User: The target is conjugal transfer protein TraR from Gammaproteobacteria.

Target sequence: MNEQLKQQLHLQLQQMLESLLAQIAAQTSDVQVVELDQSRLGRLSRIDALQGQQMELETARRKQHQLQVIEGALLRINSDEYGSCFVCGEDIDLNRLMFDPTVTRCINCS

Starting nanobody: QVQLVESGGGSVQAGGSLRLSCAASGVTGNLRVVGWFRQAPGKQREFVAAILLRVGQEYYADSVKGRFTITRDNAKNTMYLQMDSLKPEDTAVYYCNAIVQLGGGDYPFYWGQGTQVTVSS

The predicted pose of the binder on its target:
Amino acid sequence: MNEQLKQQLHLQLQQMLESLLAQIAAQTSDVQVVELDQSRLGRLSRIDALQGQQMELETARRKQHQLQVIEGALLRINSDEYGSCFVCGEDIDLNRLMFDPTVTRCINCS
Amino acid sequence: QVQLVESGGGSVQAGGSLRLSCAASGVTGNLRVVGWFRQAPGKQREFVAAILLRVGQEYYADSVKGRFTITRDNAKNTMYLQMDSLKPEDTAVYYCNAIVQLGGGDYPFYWGQGTQVTVSS
């Protein structure tokens, strides 16, 4: 992989990181446990509140996973380990990397 | 029990400098990201700067690049934001942030209480 292309993918990864961190900042909250006031809401309203809490937790877990894969890609691109399939060792197609620079597997191993 | 405490905020005229500090305590996992975010009145909190500790690189928002510098003192568990060439649009509450890796793939985010920075023209 030539240095100009590697720099382009590195910039794309940095932009993905900054966007993710901006999204995390906009949430303004950590993952929290919600206590429900059962005396006022009734059983069906309590179920709706619990479902809302689960969706927020799933969104946070997805952002945490995104951070993990971006971190991994940045580590690989900085150490000359970038662009090889983790399973078969062959080069990952450039169009896959241009679309998602965090992928670790070629199309055949996906 | 991760606690982050910011300090160093204050008022300064445009063109001036401030240095923010963030002391971390109670870190029980593998510290992965340390950073600074800010929130102006009526706006969403926005990214300012971060260090990805495993990568060993610093990242900056475009609006502060070249003016702000993030550093870390490992011996003191403290990170810093040196802010030079301050502008009125830098006025905000600044929050430090830490992202810790726990076992099982959890990456909890921790925030400090914030420190006010005011830049007057």

Reply: All structures and binding effects here are computed, not measured, and reflect how a structure prediction model judges the interface.

User: Binder R54 rests against target L75, and binder Q57 hydrogen-bonds to target H10. What happens to binding with R54→F and Q57→Y?

Reply: It is predicted to get much weaker, so the starting design remains the current lead. No reliable pose emerges. Two aromatic rings may crowd CDR2, but neither can be blamed individually.

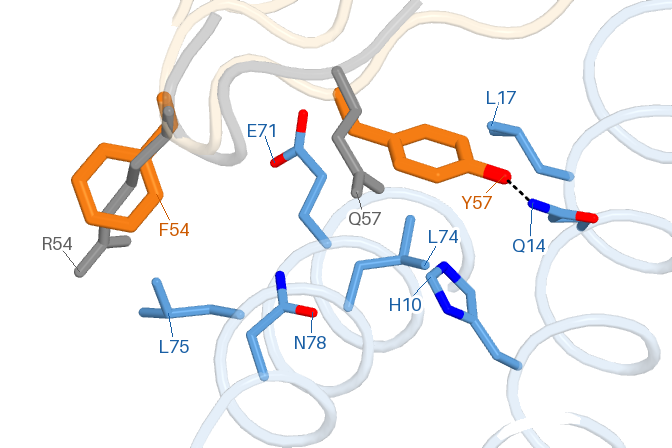
R54→F and Q57→Y near target H10 and L75, with old side chains gray, new ones orange and target residues blue. In every panel, a dashed line is a polar contact in that particular model; the text goes by what most predictions agree on, which may be fewer bonds.

User: Binder V55 touches target L74 and L75, while binder G105 has no steady partner. Does combining V55→S, Q57→N and G105→K make binding tighter or looser?

Reply: Far looser, by prediction, and the variant cannot be placed reliably. Losing valine's nonpolar contact with the leucines is one plausible cause.

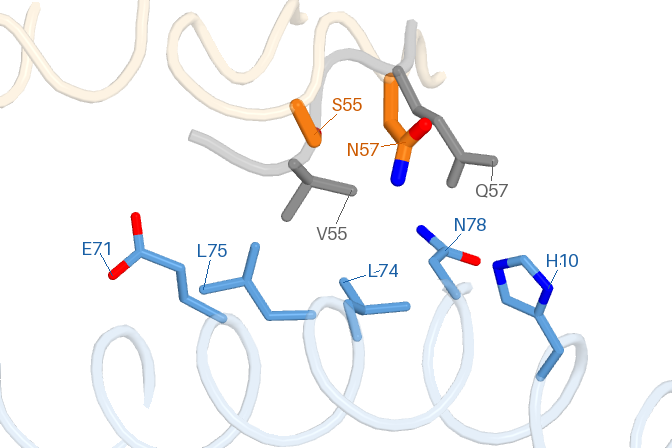
V55→S and Q57→N overlaid on the earlier pose, near target H10, L74 and L75.

User: What is the net effect of Q57→E alone, changing the partner of target H10?

Reply: A predicted gain, making this the current lead. Binder E57 keeps the hydrogen bond to target H10 and adds one to target N78. Its carboxylate probably accepts bonds well from these polar neighbors.

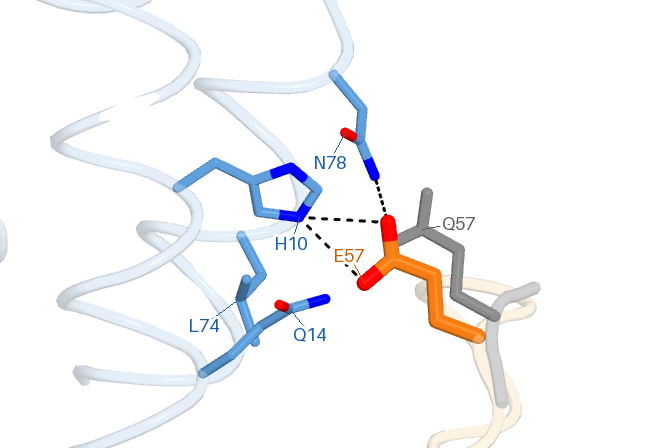
Q57→E beside target H10, Q14 and N78.

User: Binder Y107 lies against target Q64, L67 and Q68, hydrogen-bonding to Q64 and E71. Does Y107→P with E57→Y make a weaker binder?

Reply: Yes, much weaker in the model. The pose shifts, P107 has no steady contact, and binder R32 loses its salt bridge to target E71. Y57 reaches target L74 and N78 but loses H10. Either that loss or proline's constraint on CDR3 could contribute.

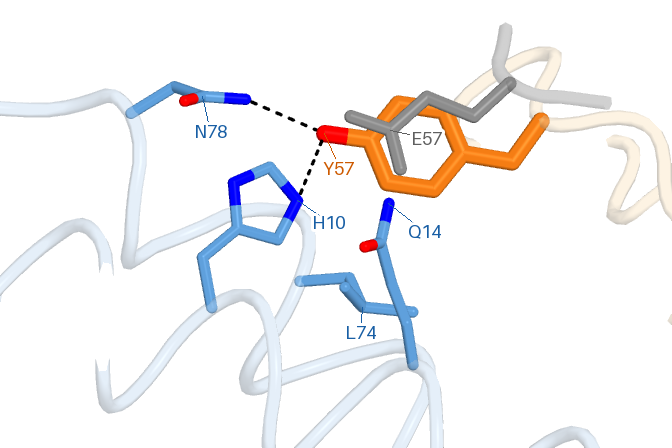
E57→Y among target H10, L74 and N78.

User: Binder Y59 sits against target Q14 and L17. Is binding diminished with Y59→F?

Reply: No, predicted binding is about the same, and the lead keeps tyrosine. Phenylalanine holds both contacts and adds target E18, suggesting the ring matters more than the hydroxyl.

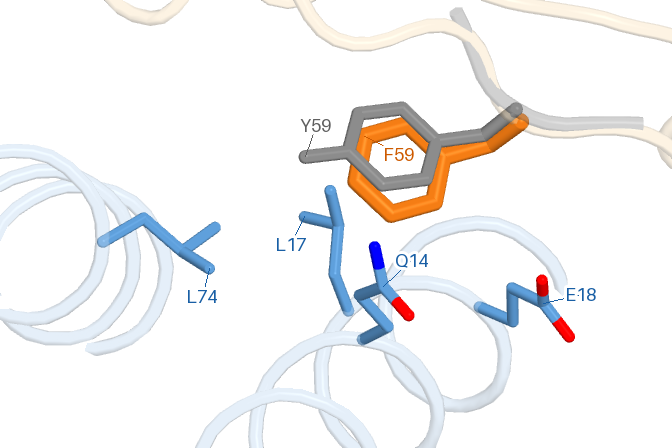
Y59→F beside target Q14, L17 and E18.

User: In CDR1, R32 forms that salt bridge with target E71. What happens if we go with R32→Q?

Reply: Little changes in the prediction, so arginine stays. Glutamine hydrogen-bonds to target E71 and touches target L67, so the positive charge appears dispensable.

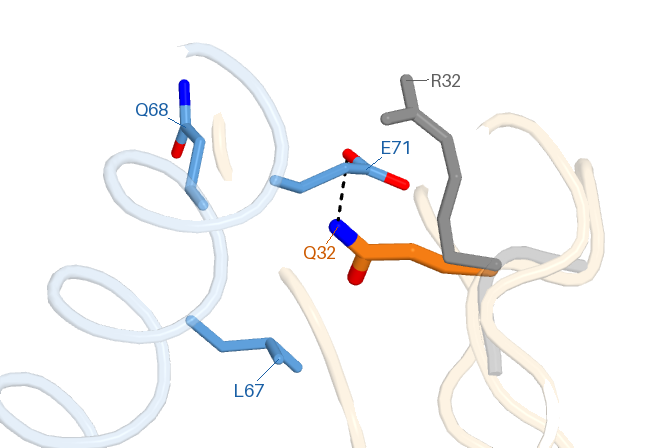
R32→Q near target L67 and E71.

User: Does Y107→S, removing the ring that lies along target Q64, L67 and Q68, bind more tightly or more loosely?

Reply: Neither; it is expected to bind about as well, and the lead is unchanged. Serine only grazes target L57 and A60, while binder F109 gains contact with that alanine. The contacts do not explain why losing so much costs so little.

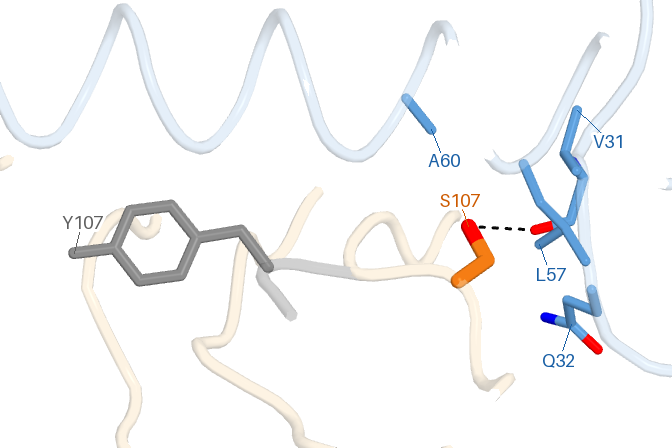
Y107→S near target L57 and A60, with the old binder overlaid on the new pose.

User: What is the net effect of pairing V55→T, at target L74 and L75, with Y107→P, at the patch around target Q64?

Reply: A large predicted loss, with no dependable pose. Threonine brings a hydroxyl to a nonpolar patch and proline restricts the backbone; either might be responsible.

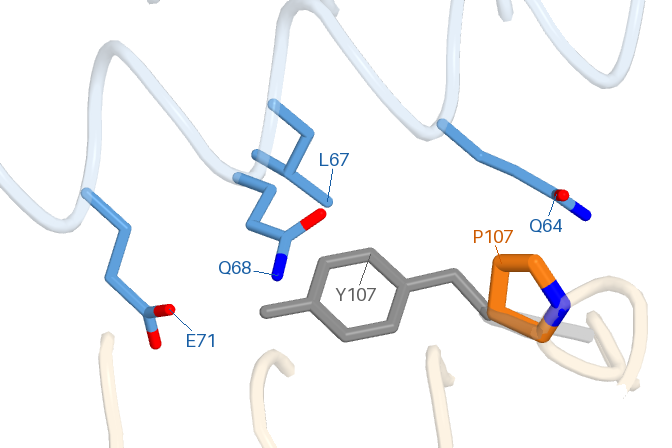
Y107→P overlaid on the earlier pose, beside target Q64, L67 and Q68.

User: Binder E57 bonds to target H10 and N78. Does E57→D weaken binding?

Reply: Yes, it is predicted to, so glutamate stays. Aspartate only brushes target H10 and Q14. It has the same charge but is one carbon shorter, so reach probably matters.

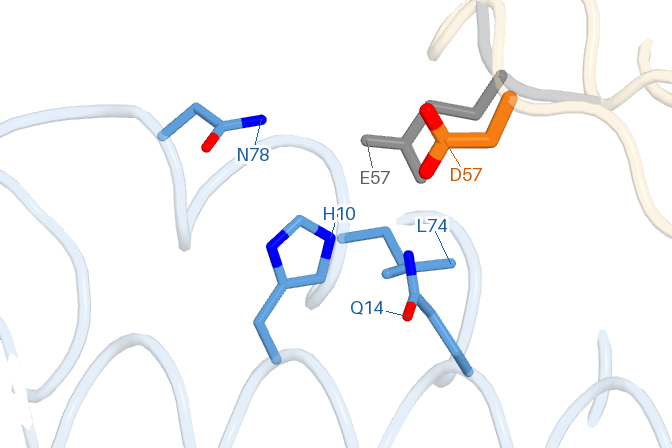
E57→D near target H10, Q14 and N78.

User: Binder R32 both leans on target E71 and pairs with its charge. Is binding diminished with R32→I?

Reply: No, modelled binding is enhanced, and this becomes the current lead. Isoleucine still touches target E71, whose salt bridge now comes from binder R54, and binder E57 gains a bond to target Q14. A nonpolar side chain may suit position 32 when another residue balances the charge.

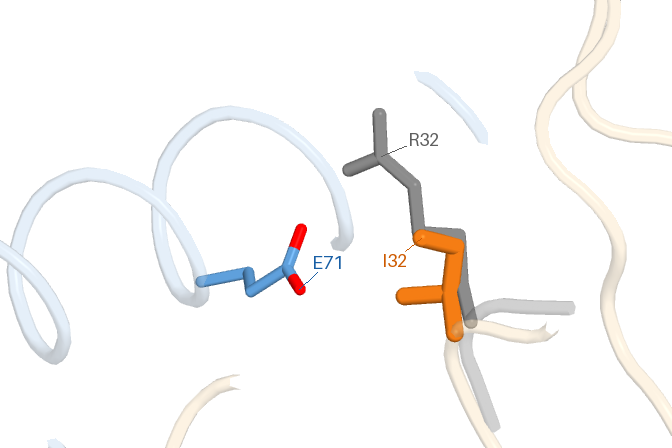
R32→I beside target E71.

User: Binder A50 grazes target L21, R54 pairs with target E71, and V55 covers target L74 and L75. What happens with A50→G, R54→S and V55→P?

Reply: Predicted binding gets far weaker, and no trustworthy pose is found. Removing the salt bridge while altering backbone flexibility may disrupt CDR2, though the effects cannot be separated.

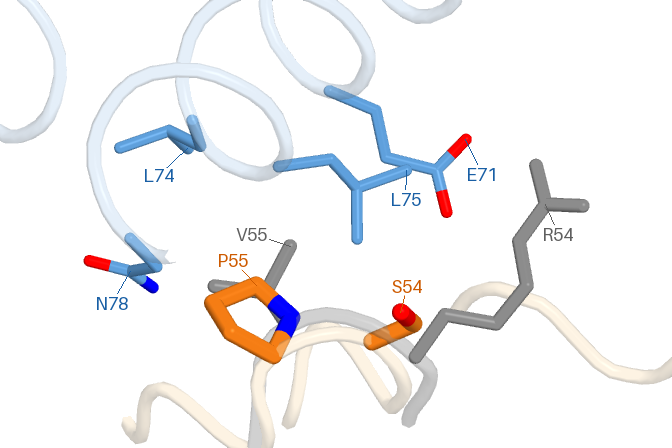
R54→S and V55→P overlaid on the earlier pose, near target E71, L74 and L75.

User: Binder V33 touches target L67, and binder G105 has no lasting contact. Is the variant with V33→L and G105→D tighter or looser?

Reply: Tighter in the prediction, and both substitutions join the current lead. L33 reaches target L21, while D105 hydrogen-bonds to target Q68. Fuller nonpolar packing, the new bond or both could account for it.

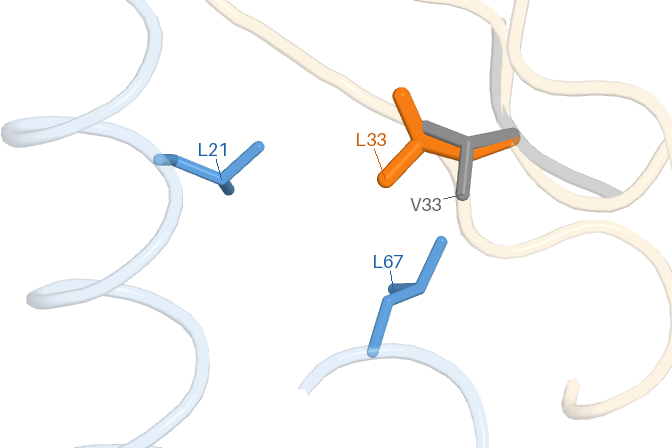
V33→L near target L21 and L67.

User: Binder I32 rests on target E71. What is the net effect of I32→M?

Reply: Essentially none is predicted, so isoleucine stays. Methionine adds contact with target L67, but other contacts lapse, including binder D105's bond to target Q68. These changes may offset one another.

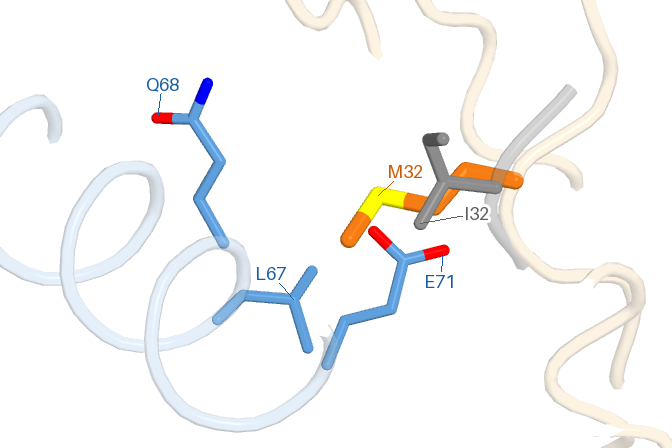
I32→M beside target L67, Q68 and E71.

User: In CDR3, I99 touches target L67, F109 touches target I24 and Q64, and D106 has no steady partner. Do I99→F, D106→E and F109→Q make a weaker binder?

Reply: No, a stronger one by prediction, and it becomes the current lead. F99 spans target I24, Q64 and L67, Q109 hydrogen-bonds to target Q27, and E106 remains unengaged. The new ring may take over the old one's packing, freeing position 109 for a polar bond, but no substitution can be credited alone.

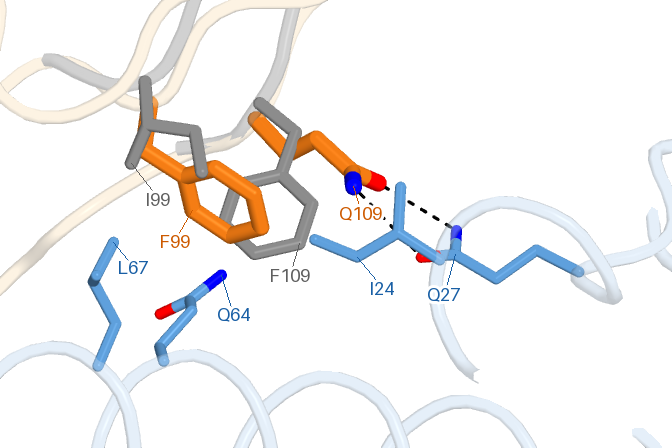
I99→F and F109→Q among target I24, Q27, Q64 and L67.

User: Binder Y107 still lies along target Q64, L67 and Q68. Is binding diminished with Y107→L?

Reply: No, it is about equal in the model, and tyrosine is retained. Leucine preserves that packing and the backbone hydrogen bond with target Q64, so an aromatic ring seems unnecessary.

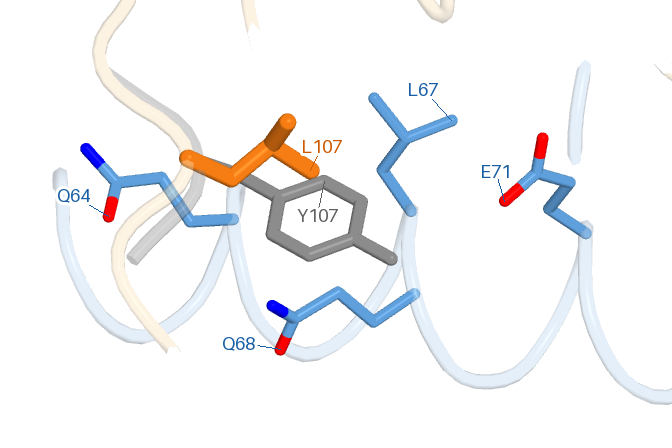
Y107→L beside target Q64, L67 and Q68.

User: Binder D105 now only skims target Q68. What happens with D105→S?

Reply: Predicted binding is roughly unchanged, so aspartate stays. Serine skims the same residue, suggesting this position contributes little in the current lead.

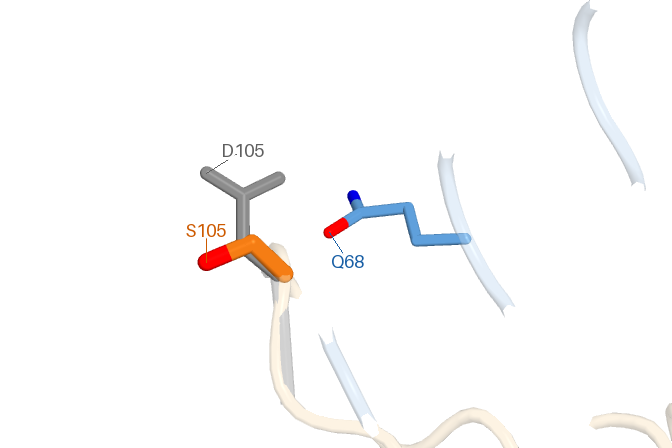
D105→S near target Q68.

User: Which design comes out best, and what does this target want from a binder?

Reply: The best carries R32→I, V33→L, Q57→E, I99→F, G105→D, D106→E and F109→Q, and is predicted to bind far better than the start.

Its sequence: QVQLVESGGGSVQAGGSLRLSCAASGVTGNLILVGWFRQAPGKQREFVAAILLRVGEEYYADSVKGRFTITRDNAKNTMYLQMDSLKPEDTAVYYCNAFVQLGGDEYPQYWGQGTQVTVSS

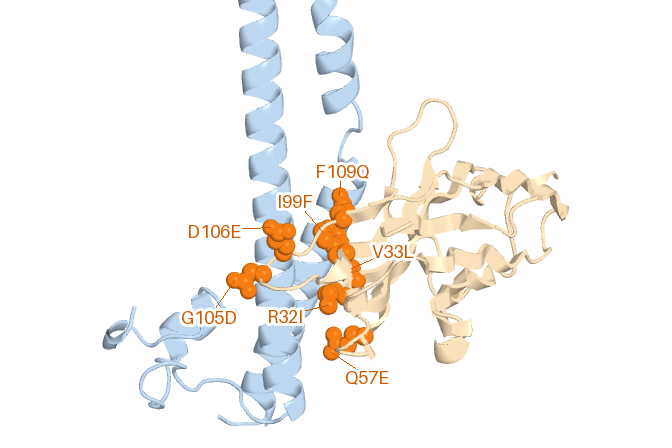
The final complex, with the target pale blue, the binder pale orange and side chains that differ from the start as orange spheres.

The predictions favor broad nonpolar coverage of the target's helices. Binder L33, F37, F47, F99 and W111 together cover target L21, I24 and L67. Binder V55 meets target L74 and L75, and a ring at binder position 59 lies on target Q14 and L17. At binder position 32, isoleucine is preferred to arginine, and methionine does about as well as isoleucine.

Around that core, they favor polar side chains with enough reach, most clearly glutamate at binder position 57 for target H10. The best design also pairs binder R54 with target E71 and binder Q109 with target Q27, though neither is tested alone. Binder position 105 tolerates serine, and 107 serine or leucine.

The predictions disfavor shortening binder E57 to aspartate. They also disfavor every variant that replaces binder R54 or V55, or puts tyrosine at 57 or proline at 107, although each combines several substitutions and leaves individual blame uncertain.